The target is citrate lyase holo-[acyl-carrier protein] synthase from Hathewaya histolytica. Its site combines a helix bearing both charged and hydrophobic side chains with neighbouring loops, strands and a second helical patch.

Target sequence: MWRRLSLVIPHIRIMYSAEDVLNAREYRVSFQEDLIEEYKETLVVMRVNYPGIEKDNRLTRDIIGIMKEEVYKIFQADILFSKEDFTAEGPLVFWVIKGDSLKIKKTTVDIEETHILGRTLDIDVYNALGNSLSRSDIGYDKRVCFLCNEYAHLCVRSKKHNIKSIIDFIENRYEKYINMEKVHDDK

The starting minibinder has 64 residues: MRELTAAERFERRKRRLFGSDDDYYDHLNYAVDLARDGDSSVLRRLLRRLYGRDDAQAVYDALV

Structure prediction before any mutation:
């Protein structure tokens, strides 16, 4: 009778708070530190760059599922560990990847810049010592906002774009991807 | 073990919690909005993590 809480309380929705997001981040950091200590290899963490606190939703789950497979195809032979997780931070994928951390970072930035869904992603790379790698470490400029020509962090800091516009961009990229897949499959 | 500067410590703490500066500012903006609406707990916890106990109050006062 009480095996499925959603059946007993059909309108219950799991609502994450800003505190829940911070708790999830701290847990993730601890988990990432454990992975680095265990494997002593490059750690890659992927999520959808979705604004606000409602980060785990159908759109972000669909995007992460698509991109998880794309990243897996690229690194498959070198992957030592893989985990998908769903928390207040939204969908997350972790990989431990054997190889040169700077080359892996370059590959992840190329994915972010060239795949139609790549602009919706945030792919973090940590070297075997646990230090995060930046775009400047491989000679790239900072991430540009997907709504304007400014650096993305300046737009977010100043609240230049409302949350709806950011979500609409992500939805539009997803719809473009789906439409491209329909045309490609028909050939 | 080389000692980190204050700026290096801040950046390391920020990057541990957040994947990017966009992510950091997104979370900070929500925490500030909550504090201005009367719920300061998230912002105060975040600032302690980033600036330490001694500096967190001064930064809070500048943001709120």
């Amino acid at each position: 009778m009480w095996r499925r809480l959603s059946l007993v309380i059909p309108h219950i929705r799991i609502m994450y708070s800003a505190e829940d997001v911070l708790n999830a981040r701290e847990y993730r950091v601890s988990f990432q530190e454990d992975l680095i200590e265990e494997y002593k290899e490059t750690l890659v963490v992927m999520r959808v760059n979705y604004p606000g606190i409602e980060k785990d939703n159908r759109l972000t789950r669909d995007i992460i599922g698509i991109m998880k497979e794309e990243v897996y195809k690229i690194f498959q032979a070198d992957i030592l560990f893989s985990k998908e997780d769903f928390t207040a931070e939204g969908p997350l994928v972790f990989w431990v990847i054997k190889g040169d951390s700077l080359k892996i970072k370059k590959t992840t930035v190329d994915i972010e810049e060239t795949h139609i869904l790549g602009r919706t992603l945030d792919i973090d790379v940590y070297n075997a010592l646990g230090n995060s790698l930046s775009r400047s470490d491989i000679g790239y400029d900072k991430r540009v906002c997907f709504l304007c020509n400014e650096y993305a962090h300046l737009c977010v800091r100043s609240k230049k774009h409302n949350i709806k516009s950011i979500i609409d961009f992500i939805e539009n990229r997803y719809e473009k991807y789906i439409n491209m897949e329909k045309v490609h499959d028909d050939k | 073990m080389r000692e980190l500067t204050a700026a290096e410590r801040f950046e390391r703490r920020k990057r541990r919690l957040f994947g990017s500066d966009d992510d950091y500012y997104d979370h900070l903006n929500y925490a500030v909005d909550l504090a201005r609406d009367g719920d300061s707990s998230v912002l105060r916890r975040l600032l302690r993590r980033l600036y330490g106990r001694d500096d967190a109050q001064a930064v809070y006062d500048a943001l709120v």

All structures here are computed, and the outcomes come from assessing those models, not from measurement. Each design alters the reference, the best binder so far. Substitutions are always in the binder, and target residues are labelled as such.

## Design 1: helices 2 and 3

What does D21S+V42N+R45T do to the starting binder?

Prediction: The modelled interface deteriorates. D21 rests against target H153 and V42 against target A18 and E19, while R45 forms salt bridges with target E19 and E26. The variant cannot be placed reliably. Losing arginine's reach and charge may matter, but the substitutions are not tested separately.

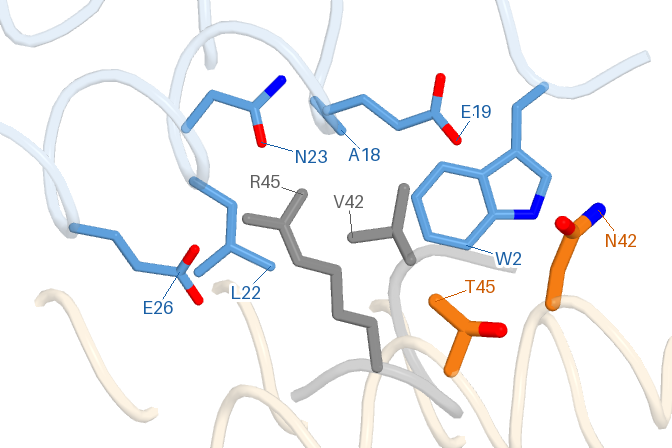
R45T and V42N near target A18, E19 and E26, with old side chains gray, new ones orange and target residues blue. Here and below, any dashes link polar atoms that lie close in one sampled model; the discussion ignores those that don't recur across predictions.

## Design 2: position 27

Can helix 2 accommodate H27M?

Prediction: The effect is negative. H27 lies against target V21 and L22, a hydrophobic pair that could in principle suit methionine. With no dependable model of the variant complex, the contacts leave this result unexplained.

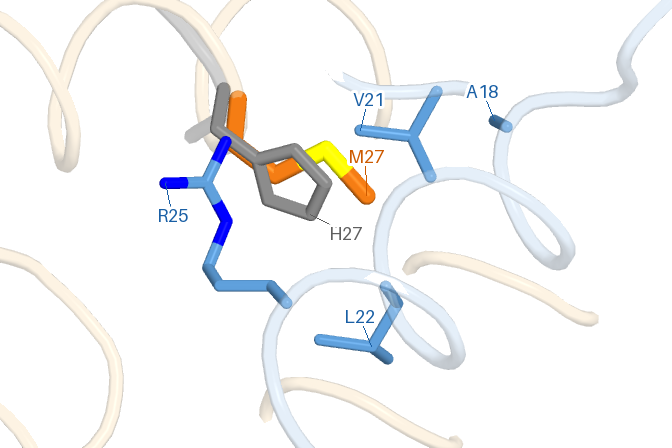
H27M beside target A18, V21, L22 and R25.

## Design 3: position 37

Does removing a charge through D37A matter?

Prediction: It is tolerated, with no real gain, so the reference stays. Neither aspartate nor alanine at this helix 2 position keeps a lasting contact with the target.

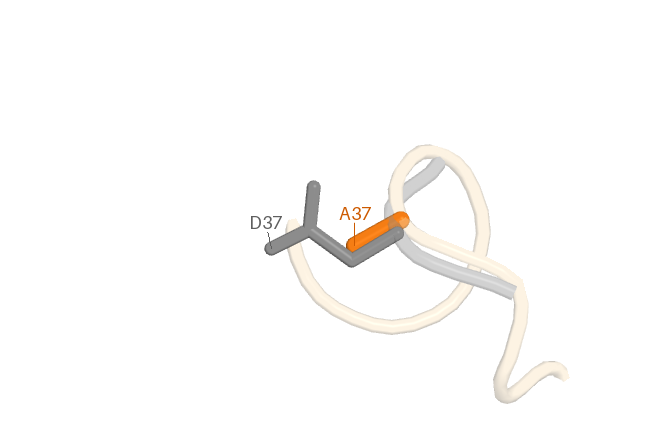
D37A, with no target residue near enough to show.

## Design 4: positions 20 and 26

How does S20K+D26Y fare?

Prediction: The pair is damaging. Loop residue S20 hydrogen-bonds to target D122, and D26 in helix 2 pairs with target K55. Tyrosine cannot supply that salt bridge, which may contribute, although the variant's placement is uncertain.

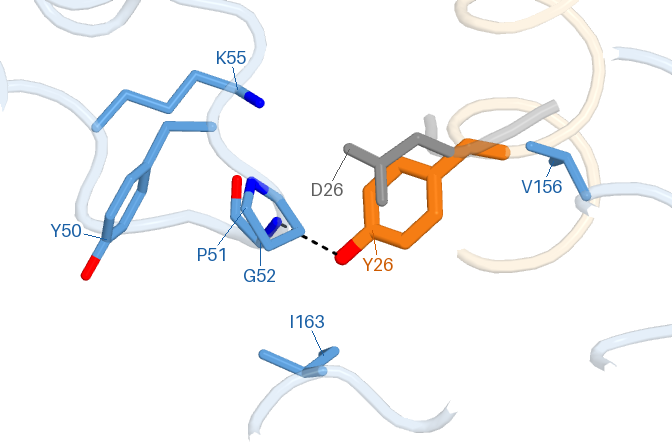
D26Y near target Y50, G52 and K55.

## Design 5: glutamines in helix 1

What follows from R16Q+F18Q?

Prediction: The interface worsens. R16 touches target V29 and forms a salt bridge with target E33, while F18 leans on target R25. No convincing bound arrangement emerges, perhaps because glutamine offers neither the charge nor the aromatic surface.

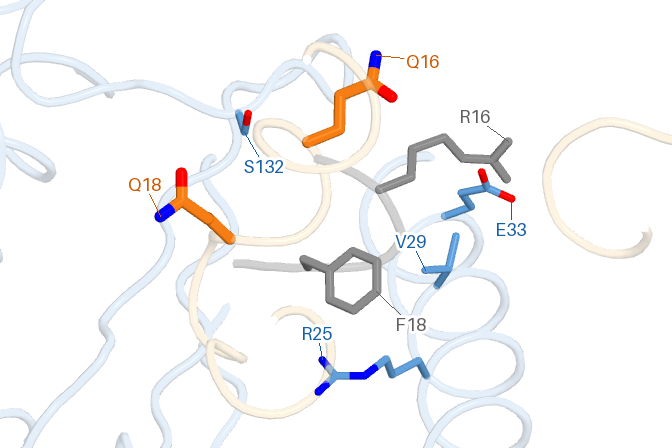
R16Q+F18Q, overlaid on the earlier pose, near target R25, V29 and E33.

## Design 6: acids in helix 1

What is the effect of L17D+F18E?

Prediction: It is negative, and the binding geometry becomes uncertain. In the reference, the L17 backbone hydrogen-bonds to target R28 and F18 meets target R25. Acids might seem to suit these arginines, but the lost hydrophobic bulk may outweigh any attraction.

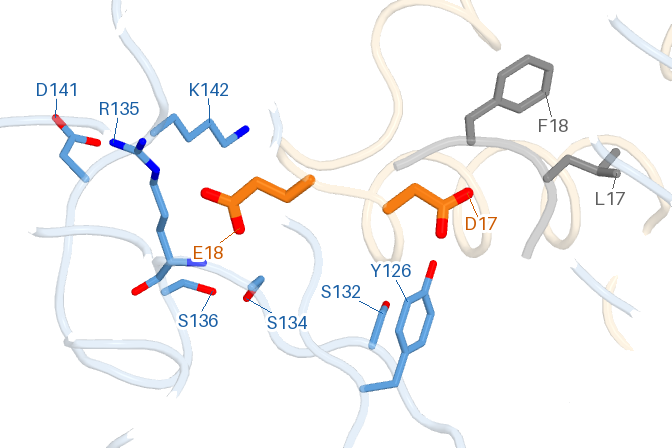
L17D+F18E, overlaid on the earlier pose, with target Y126, S132 and R135.

## Design 7: positions 29 and 30

How does the interface respond to N29Q+Y30W in helix 2?

Prediction: It improves greatly, and this design becomes the reference. Y30 lies against target G52 and I53, whereas W30 spans target S17, A18 and I53. Q29 only grazes target K159 and lacks the hydrogen bond from N29 to the target V156 backbone.

Elsewhere, R12 gains a hydrogen bond to target N131, and R16 gains bonds to target R28 and G130. Links from S20, D22 and D23 to target D122, A152 and R47, respectively, disappear. The larger ring plausibly fills the site better, but neither substitution can be credited alone.

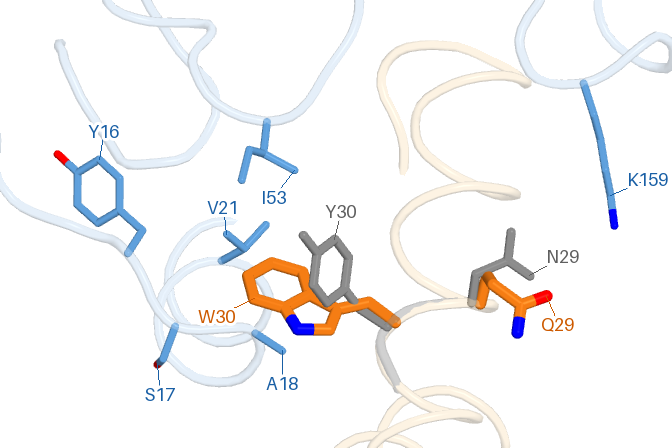
N29Q+Y30W near target S17, A18, I53 and K159, with the old binder overlaid on the new pose.

## Design 8: positions 19 and 30

What happens with G19R+W30D?

Prediction: The modelled interface deteriorates sharply, leaving no reliable pose. Aspartate cannot reproduce the broad contact of W30 with target S17, A18 and I53. Loop residue G19 skims target R25, R47 and D122, where arginine could add crowding or repulsion.

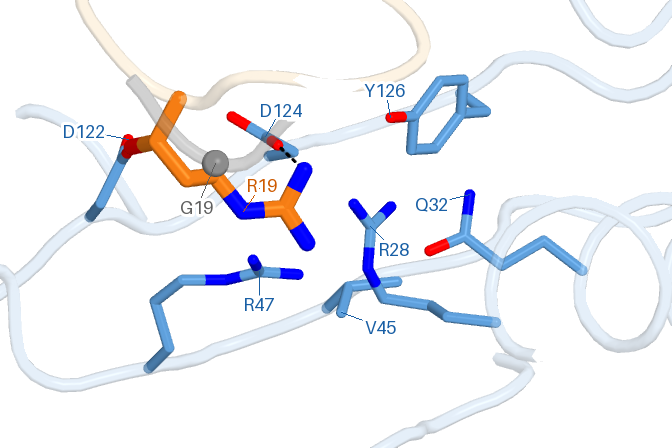
G19R near target R28, R47, D122 and D124.

## Design 9: positions 16 and 46

How do the hydrophobic substitutions R16I+L46W fare?

Prediction: They are severely damaging. Isoleucine cannot keep the salt bridge from R16 to target E33. L46 in helix 3 just brushes target L22, and tryptophan may be too bulky there. The variant's placement is too uncertain to check either idea.

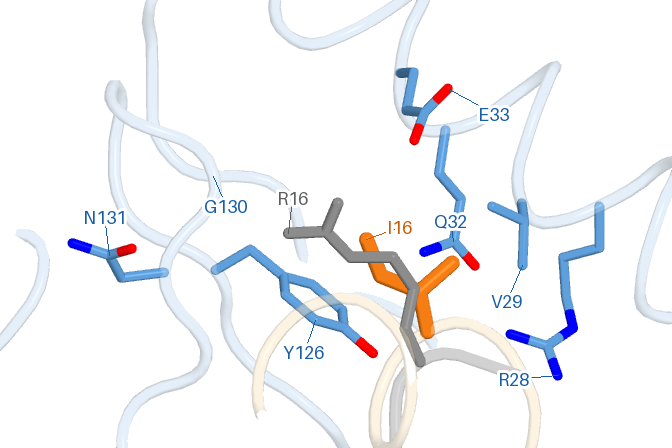
R16I among target R28, V29, E33 and G130.

## Design 10: position 22

What does D22A do near the start of helix 2?

Prediction: It is advantageous and joins the reference. Both side chains sit against target V156, so the contacts show no obvious cause. Alanine may suit this nonpolar neighbour better by avoiding the cost of partly burying a charge.

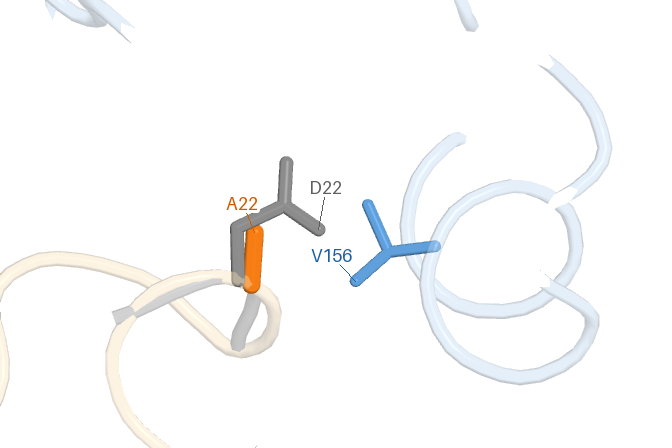
D22A beside target V156.

## Design 11: positions 27 and 34

How does this reference respond to H27M+L34Y?

Prediction: The effect is strongly negative. H27 now hydrogen-bonds to target R25 and the target A18 backbone, besides touching target V21 and L22. L34 scarcely reaches target A18. Methionine forfeits those bonds and tyrosine adds bulk, but without a trustworthy pose the cause remains open.

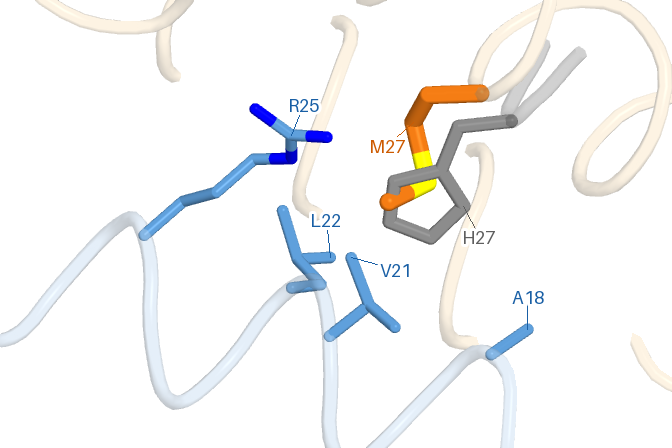
H27M with target A18, V21, L22 and R25.

## Design 12: positions 16, 20 and 49

What comes of R16L+S20T+R49E?

Prediction: The interface deteriorates. L16 keeps the backbone bond to target R28 and touches target V29 and Y126, but loses arginine's links to target E33 and G130. E49 puts negative charge beside target E26. These costs seem to outweigh new packing by T20 on target D122 and by D21 on target H153.

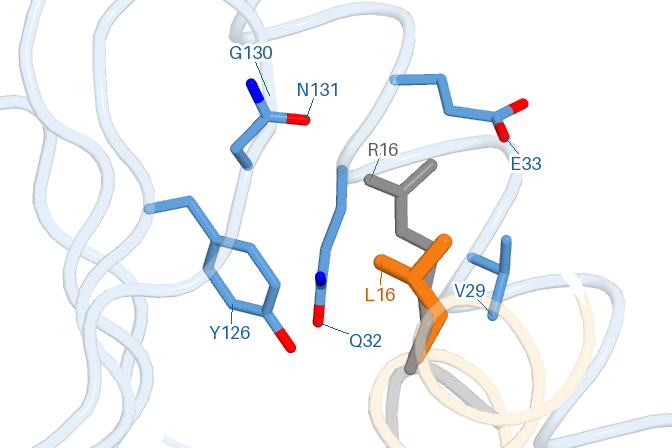
R16L near target V29, E33, Y126 and G130.

## Design 13: helices 3 and 4

Does S41E+D54E make a difference?

Prediction: The interface is essentially unchanged, and the reference is retained. Neither position engages the target consistently before or after, which probably explains the tolerance.

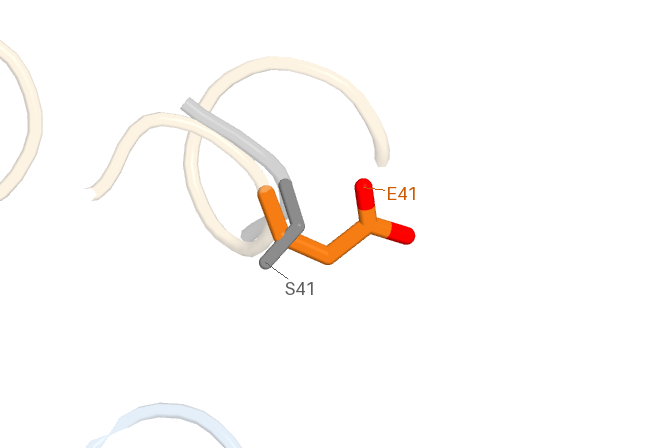
S41E, with no target residue within drawing range.

## Design 14: positions 18 and 23

What does F18Y+D23S bring?

Prediction: The pair is highly damaging. Y18 still rests on target R25 and adds a backbone bond to target R47, but S23 loses the salt bridge to target K55. R16 also loses its backbone bond to target R28. New links from S20 to target D124 and from D21 to target R25 apparently fail to compensate.

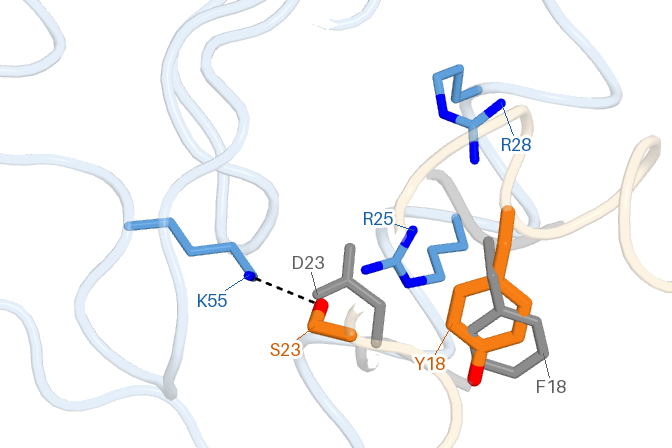
F18Y+D23S near target R25, R28 and K55.

## Design 15: positions 15, 27 and 37

How does R15Q+H27M+D37A compare?

Prediction: The effect is positive, and all three are carried forward. Position 15 exchanges salt bridges with target D122 and D124 for a hydrogen bond and packing with target Y126. M27 gives up histidine's hydrogen bonds and nestles against target A18, V21 and L22. A37 remains without a stable partner. The backbones of L17 and F18 gain bonds to target R25, and L17 now touches target E26.

H27M is unfavourable alone in the starting binder and later alongside L34Y, so its value appears to depend on the surrounding sequence. R15Q may help helix 1 settle differently, but its contribution is not isolated.

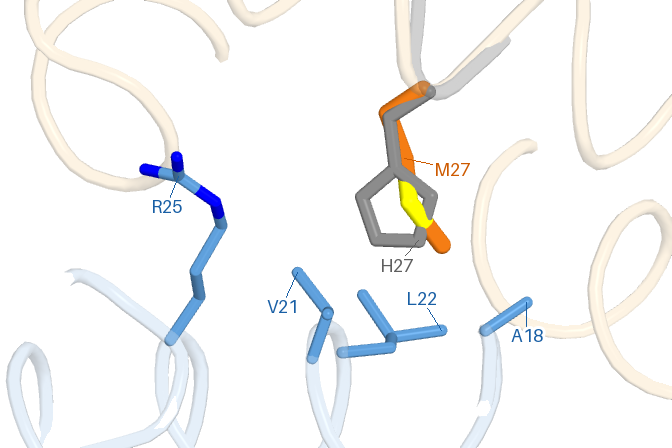
H27M next to target A18, V21, L22 and R25.

## Design 16: positions 19, 26 and 34

What results from G19P+D26E+L34Y?

Prediction: The modelled interface worsens. All three positions gain contact: P19 with target R28, E26 with target G52 and K55, and Y34 with target A18. D23 gains target R25 and R47 contacts, and W30 reaches target V21. However, D23 loses its salt bridge to target K55, and the hydrogen bonds from Q15 to target Y126 and from F18 to target R25 disappear. Proline may restrict the loop and disturb its neighbours. These substitutions are dropped.

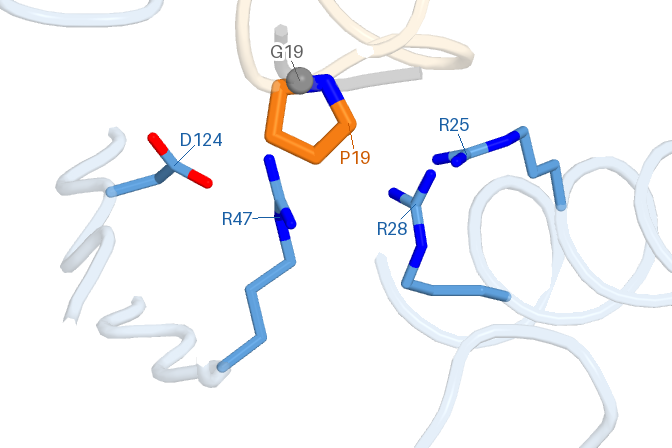
G19P near target R25, R28, R47 and D124.

## What the target wants

Design 15 is the best overall, with a confidently modelled interface predicted to be far better than the starting one. It carries R15Q+D22A+H27M+N29Q+Y30W+D37A.

Final sequence: MRELTAAERFERRKQRLFGSDADYYDMLQWAVDLARAGDSSVLRRLLRRLYGRDDAQAVYDALV

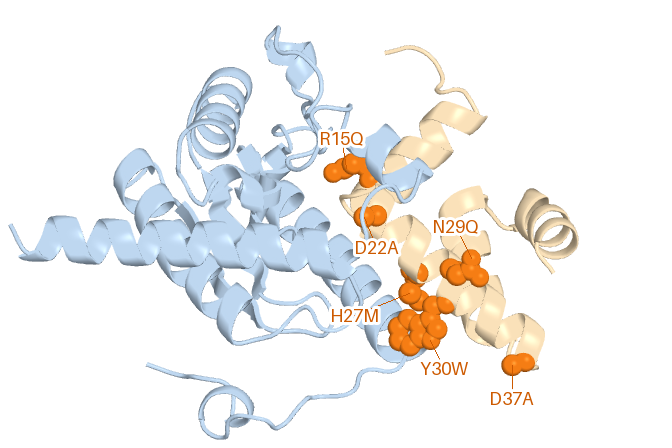
The final complex, with the target pale blue, the binder pale orange and side chains that differ from the start as orange spheres.

The predictions favor a largely nonpolar face on helix 2: tryptophan at 30 against target S17, A18 and I53, alanine at 22 against target V156, and Y25 against target V156 and R157. Methionine at 27 covers target A18, V21 and L22, but is favored only in combination with R15Q+D37A.

Complementary charges border this face. Aspartate at 23 pairs with target R25 and K55, arginine at 45 with target E19 and E26, and arginine at 49 with target E26. In helix 1, glutamine at 15 meets target Y126, while R16, L17 and F18 hold target R25 and R28 through backbone hydrogen bonds, followed by a flexible G19.

The predictions disfavor designs that replace R16, F18 or G19, strip the charge from 23 or 45, put an acid at 30 or 49, or enlarge 34 or 46, although each warning rests on combined substitutions. Positions 37, 41 and 54 tolerate the changes tried. Extra contacts appear to offer little when they displace existing hydrogen bonds and salt bridges.